Scientist: The target is a TfoX N-terminal domain-containing protein from Paracoccaceae: MAAPQVFTDFIDEMRAEAPNLEITQMFGKPCAKLGGGKPVLSFYQDSMVFKLGVTRVQEIFATHLEAVPFDPSGKGRPFKDWVQVPEGIDTDWQALAREALGLK

The starting minibinder is: MSPEEKARFAARRLARHFSGESEHFKVEDMDLFVQVTVNVDGRKSSADIIPISGERFYFIDNAGDGKAVELTLDEVIEELRKIKRRLEAQ

How does it sit?

Colleague: Its strands and loops cover target Phe27 and Phe79, while binder Asp31 pairs with two target lysines. All structures and outcomes here come from computer prediction, not from an assay.

Scientist: Take binder mutations p.His24Lys and p.Thr72Asp, at loop positions with no lasting target contact. Keep or toss?

Colleague: Either; predicted binding is about the same. Neither new side chain engages the target, which probably explains it. The starting design remains the parent sequence.

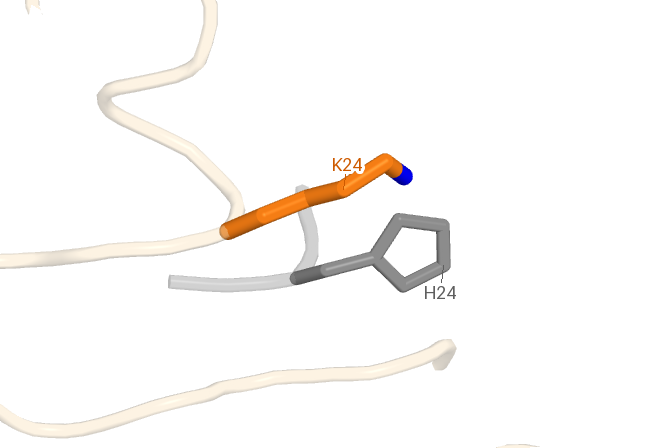
The p.His24Lys site, with no target residue near enough to draw; close-ups show old side chains gray, new ones orange and target residues blue. In every panel, a dashed line is a polar contact in that particular model; the description keeps to bonds found in a majority of the models.

Scientist: Binder Met30 rests on target Pro39, and Asp31 in the same binder loop forms salt bridges with target Lys38 and Lys51. What is the impact of p.Met30Ile with p.Asp31Val?

Colleague: Predicted binding strength drops sharply, and no reliable pose emerges. Valine cannot pair with the lysines, a plausible cause, though isoleucine may contribute.

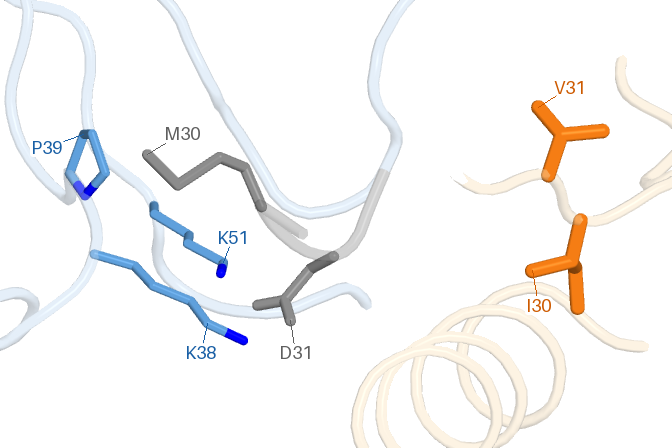
Mutations p.Met30Ile and p.Asp31Val, laid onto the earlier pose, with target Lys38, Pro39 and Lys51.

Scientist: On the binder's strands, Ile50 touches target Phe27 and Phe79, and Tyr58 meets target Ser73, Lys75 and Arg77. Suppose p.Ile50Ala and p.Tyr58Phe were present. Would it be a poorer binder?

Colleague: Yes, it is predicted to be poorer, and its placement is uncertain. Alanine probably leaves a hydrophobic gap, but the missing tyrosine hydroxyl could also matter.

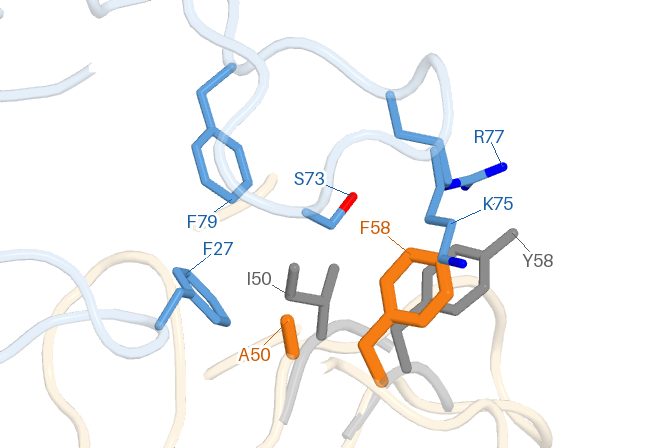
Mutations p.Ile50Ala and p.Tyr58Phe with target Phe27, Ser73, Lys75, Arg77 and Phe79.

Scientist: Next, p.Asp31Ser changes the lysines' partner, and p.Asp48Tyr changes a strand residue that touches target Phe27 and hydrogen-bonds to its backbone. Keep or toss?

Colleague: Toss; modelled binding is much worse, with no trustworthy pose. Serine lacks the charge for salt bridges, and tyrosine may be too bulky so near the target's backbone.

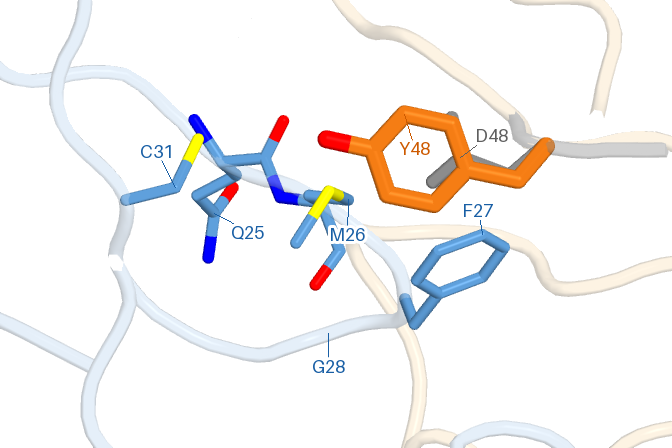
Mutation p.Asp48Tyr, laid onto the earlier pose, with target Gln25, Met26, Phe27 and Gly28.

Scientist: What does p.Asp31Thr, at that salt-bridging position, do alongside p.Ala68Gln, where the binder's loop touches target Ser73?

Colleague: Expected binding strength falls steeply, and the binder has no settled placement. Every replacement of binder Asp31 removes its charge and fares badly, suggesting the charge matters, although each comes with a second mutation.

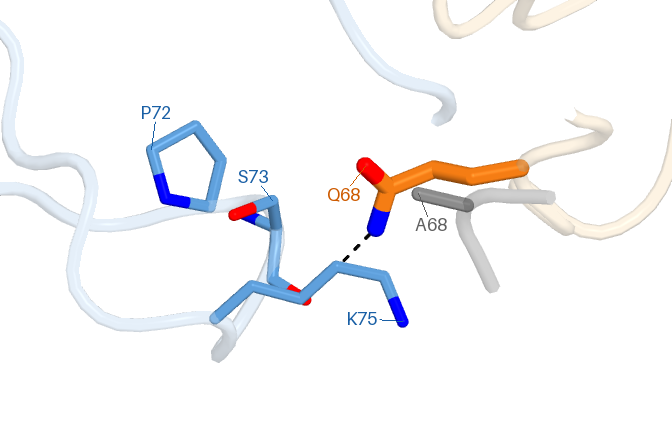
Mutation p.Ala68Gln with target Pro72, Ser73 and Lys75.

Scientist: Suppose we have p.Asp48Phe, at the hydrogen bond to target Phe27, and p.Tyr58His, at the ring against target Ser73, Lys75 and Arg77. Would binding suffer?

Colleague: Yes, severely, in the prediction, and the new contacts are uncertain. Phenylalanine's side chain cannot make that hydrogen bond and histidine offers less packing surface, so either could be responsible.

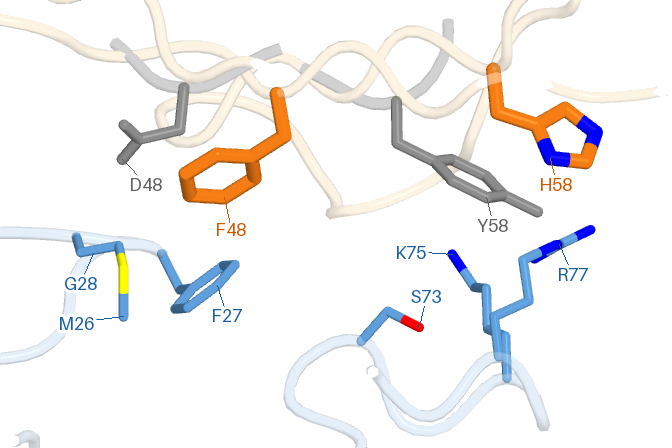
Mutations p.Asp48Phe and p.Tyr58His with target Met26, Phe27, Ser73, Lys75 and Arg77.

Scientist: Binder loop residue Asn62 lies against target Gln25 and hydrogen-bonds to the backbone of target Phe27 and Gly28. Consider p.Asn62Tyr, plus p.Ala68Ser beside target Ser73. Keep or toss?

Colleague: Toss; computed binding worsens greatly, without a dependable pose. A compact amide can both donate and accept backbone hydrogen bonds, in a geometry tyrosine probably cannot copy. The serine's share is unknown.

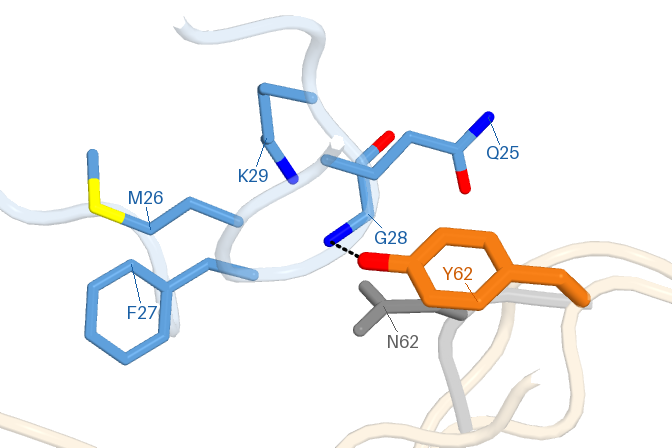
Mutation p.Asn62Tyr with target Gln25 through Lys29.

Scientist: Binder strand residue Gln35 hydrogen-bonds to the backbone of target Gln25. Identify the impact of p.Gln35Asn with p.Ala68His, again at the contact with target Ser73.

Colleague: Predicted binding strength decreases. The histidine touches target Pro72 as well as Ser73, but the asparagine holds no stable contact. Being one carbon shorter, it probably cannot reach the backbone, and the added packing apparently fails to compensate.

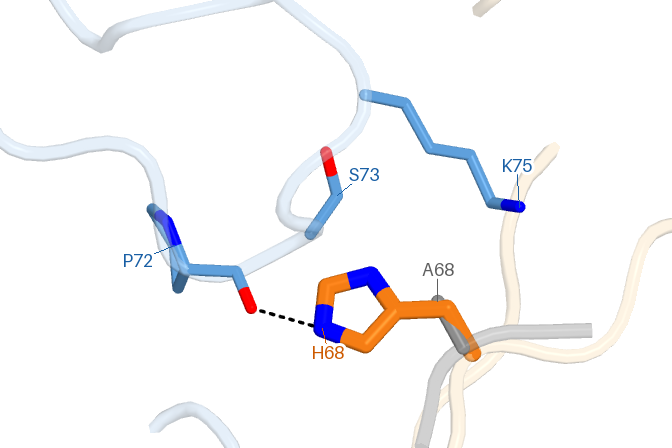
Mutation p.Ala68His with target Pro72, Ser73 and Lys75.

Scientist: Binder loop residue Phe33 nestles among target Met26, Phe27 and Phe79. With p.Phe33Ile, and p.Met30Glu at the contact with target Pro39, would this be a poorer binder?

Colleague: Yes, a far poorer one is predicted, with no convincing pose. Isoleucine may fill the aromatic patch less well, and glutamate puts a charge where methionine offers nonpolar packing. The parent sequence is still the starting design.

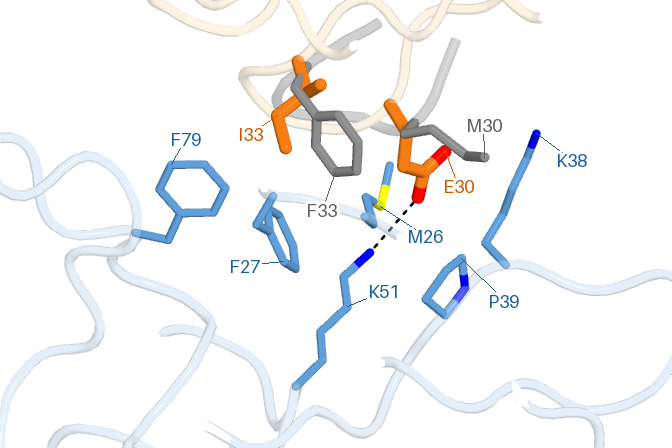
Mutations p.Phe33Ile and p.Met30Glu with target Met26, Phe27, Lys38, Pro39 and Phe79.

Scientist: Now p.Phe33Trp, in that same patch, comes with p.Ile52Leu, at a loop residue that only grazes target Arg77. Keep or toss?

Colleague: Keep; predicted binding improves greatly, and this variant becomes the parent sequence. Tryptophan retains the phenylalanine's partners and reaches target Trp82, while leucine settles against target Arg77. Binder Asp48 also gains packing with target Met26, and binder Asn62 a backbone hydrogen bond to target Gln25. The larger ring plausibly fills the patch better, though this variant cannot separate the two mutations.

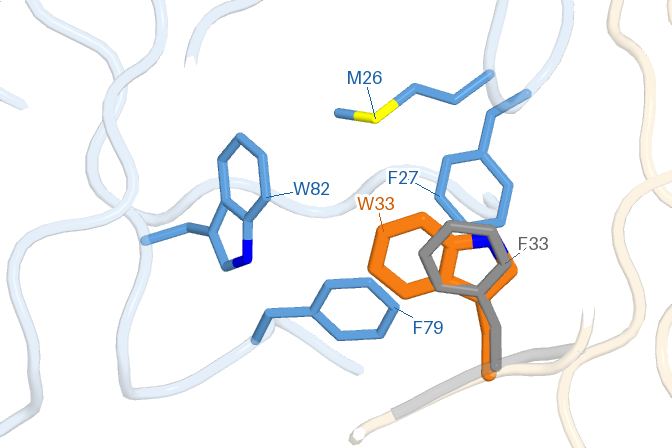
Mutation p.Phe33Trp with target Met26, Phe27, Phe79 and Trp82.

Scientist: What is the effect of p.Leu52Ile, restoring the original residue against target Arg77, with p.Thr72Ser, which sits off the interface?

Colleague: Modelled binding strength increases, making this the parent sequence. Isoleucine now lies against target Arg77 too, the serine makes no lasting contact, and binder Ile50 picks up target Ser73. These small differences don't clearly explain the gain. Since leucine is dispensable, though, the earlier advance probably comes from tryptophan.

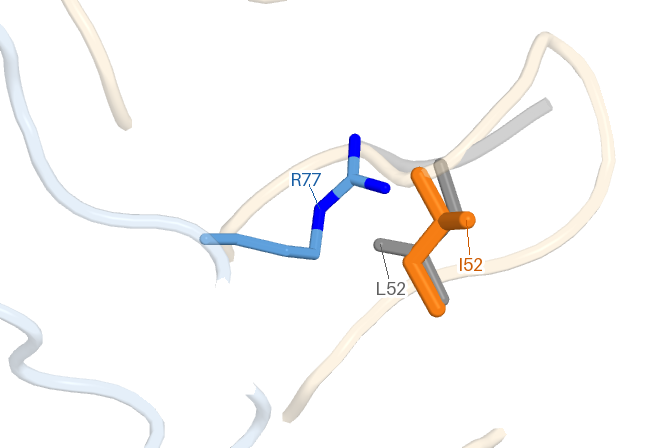
Mutation p.Leu52Ile with target Arg77.

Scientist: Here binder Trp33 touches target Met26, Phe27, Pro39, Phe79 and Trp82, and binder Asn62 bonds to target Gln25, Phe27 and Gly28. Would p.Trp33Val with p.Asn62Leu weaken binding?

Colleague: Yes, predicted binding is far weaker. Valine reaches only target Met26 and Phe27, and leucine merely brushes target Gln25 and Gly28. The binder shifts: its Asp31 gives up target Lys38 to its Asp29, its Arg8 approaches that like-charged lysine, and its Asp48 loses packing. Removing both the ring and the amide probably unseats it.

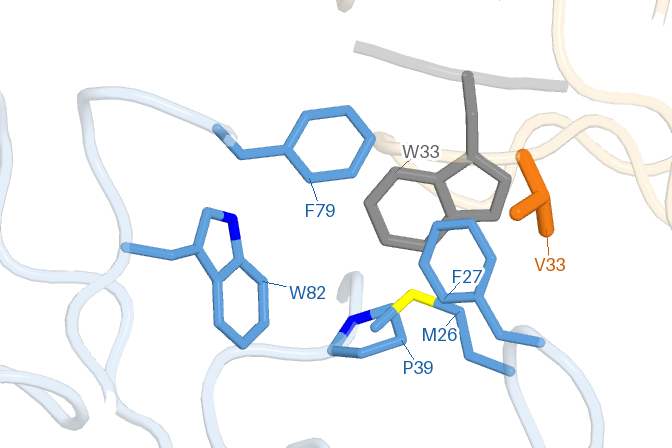
Mutation p.Trp33Val with target Met26, Phe27, Pro39, Phe79 and Trp82.

Scientist: Take p.Ala10Leu in the binder's first helix and p.Ser53Thr in a loop, where neither original residue holds onto the target. Keep or toss?

Colleague: Either; computed binding is essentially unaffected, presumably because both replacements also stay out of contact. The parent sequence stands.

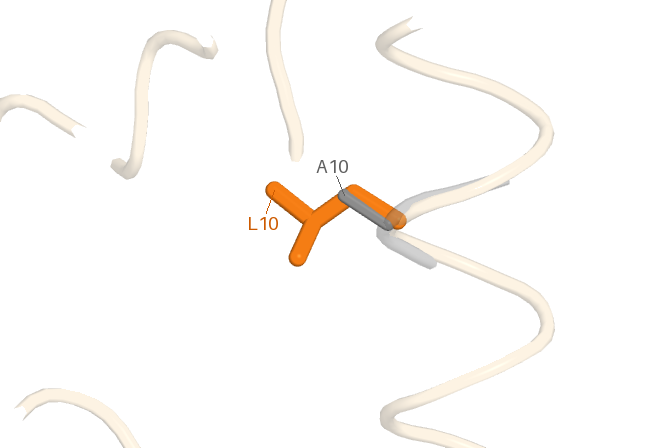
Mutation p.Ala10Leu, with no target residue close enough to show.

Scientist: What happens when p.Ala10Leu is paired instead with p.Arg81Glu, at a noncontacting position in the second helix?

Colleague: Expected binding strength hardly moves, so neither is carried forward. Both stay off the interface. Binder Ile50 loses its contact with target Ser73, which suggests that contact counts for little.

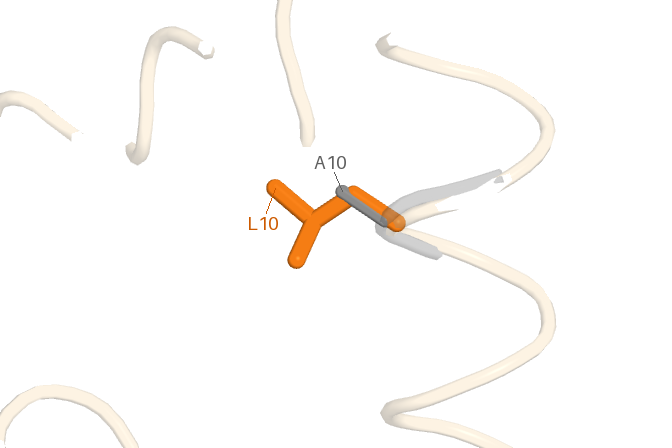
The p.Ala10Leu site in this variant, with no target residue within drawing range.

Scientist: Suppose p.Phe9Val and p.Ser19Ala were present, at first-helix and loop positions lacking regular target contact. Would the binder be poorer?

Colleague: No, it is predicted to be about as good as before, likely because neither new residue engages the target. The parent sequence is unchanged.

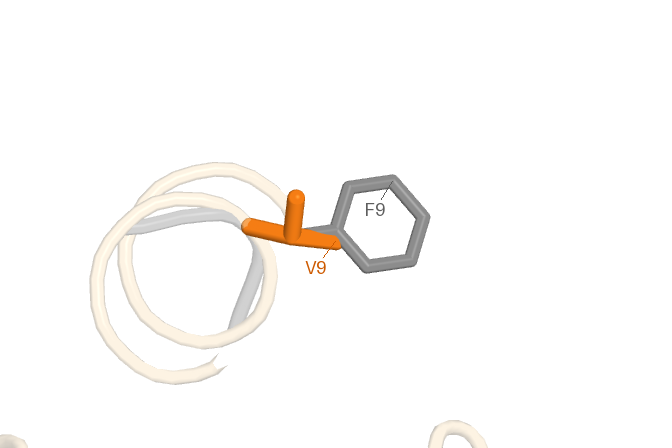
Mutation p.Phe9Val, with no target residue near enough to appear.

Scientist: Consider p.Lys6Asp, off the interface in the first helix, with p.Trp33His, at the ring spanning the target's hydrophobic patch. Keep or toss?

Colleague: Toss; predicted binding worsens. Histidine keeps target Met26, Phe27 and Phe79 but misses Pro39 and Trp82. Binder Asp31 loses its packing against target Lys38, and binder Asn62 its backbone bond to target Gln25. The new aspartate has no steady partner, so the smaller, more polar ring is the likelier cause.

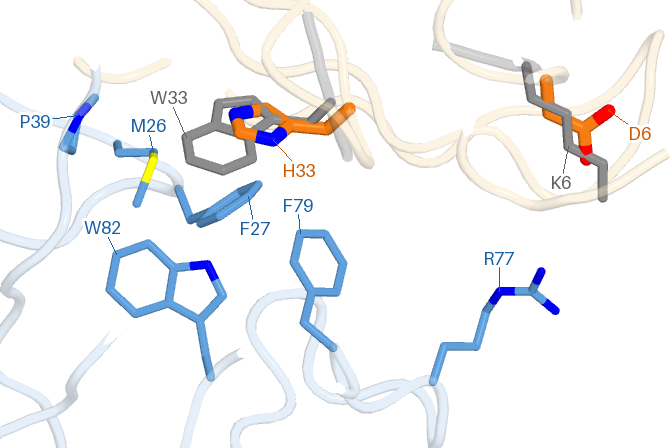
Mutations p.Trp33His and p.Lys6Asp with target Met26, Phe27, Pro39, Phe79 and Trp82.

Scientist: Which design comes out best overall?

Colleague: The one carrying p.Phe33Trp and p.Thr72Ser, which has a confidently modelled interface and far better predicted binding than the start: MSPEEKARFAARRLARHFSGESEHFKVEDMDLWVQVTVNVDGRKSSADIIPISGERFYFIDNAGDGKAVELSLDEVIEELRKIKRRLEAQ

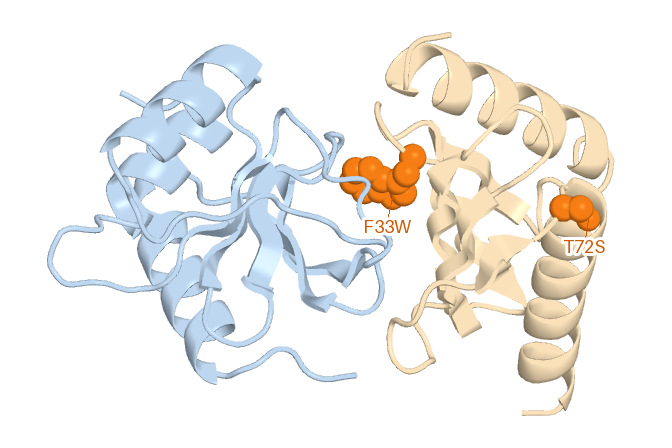
The whole final complex, target pale blue and binder pale orange, with the side chains changed by p.Phe33Trp and p.Thr72Ser as orange spheres.

Scientist: So what does this target want from a binder?

Colleague: The predictions favor a large aromatic at binder position 33, tryptophan above the others tried, spanning target Met26, Phe27, Pro39, Phe79 and Trp82. Around it they favor hydrophobic bulk at binder position 50, tyrosine at 58 against the target's Ser73 to Arg77 loop, and a negative charge at binder position 31 for target Lys38 and Lys51. Binder Gln35, Asp48 and Asn62 supply polar groups that reach the target's backbone from Gln25 to Gly28.

They disfavor shrinking the hydrophobic residues, removing that charge, or replacing the backbone partners with shorter or bulkier side chains, while mutations confined to positions off the interface change little. Because all the mutations come in pairs, each single-position preference remains an inference.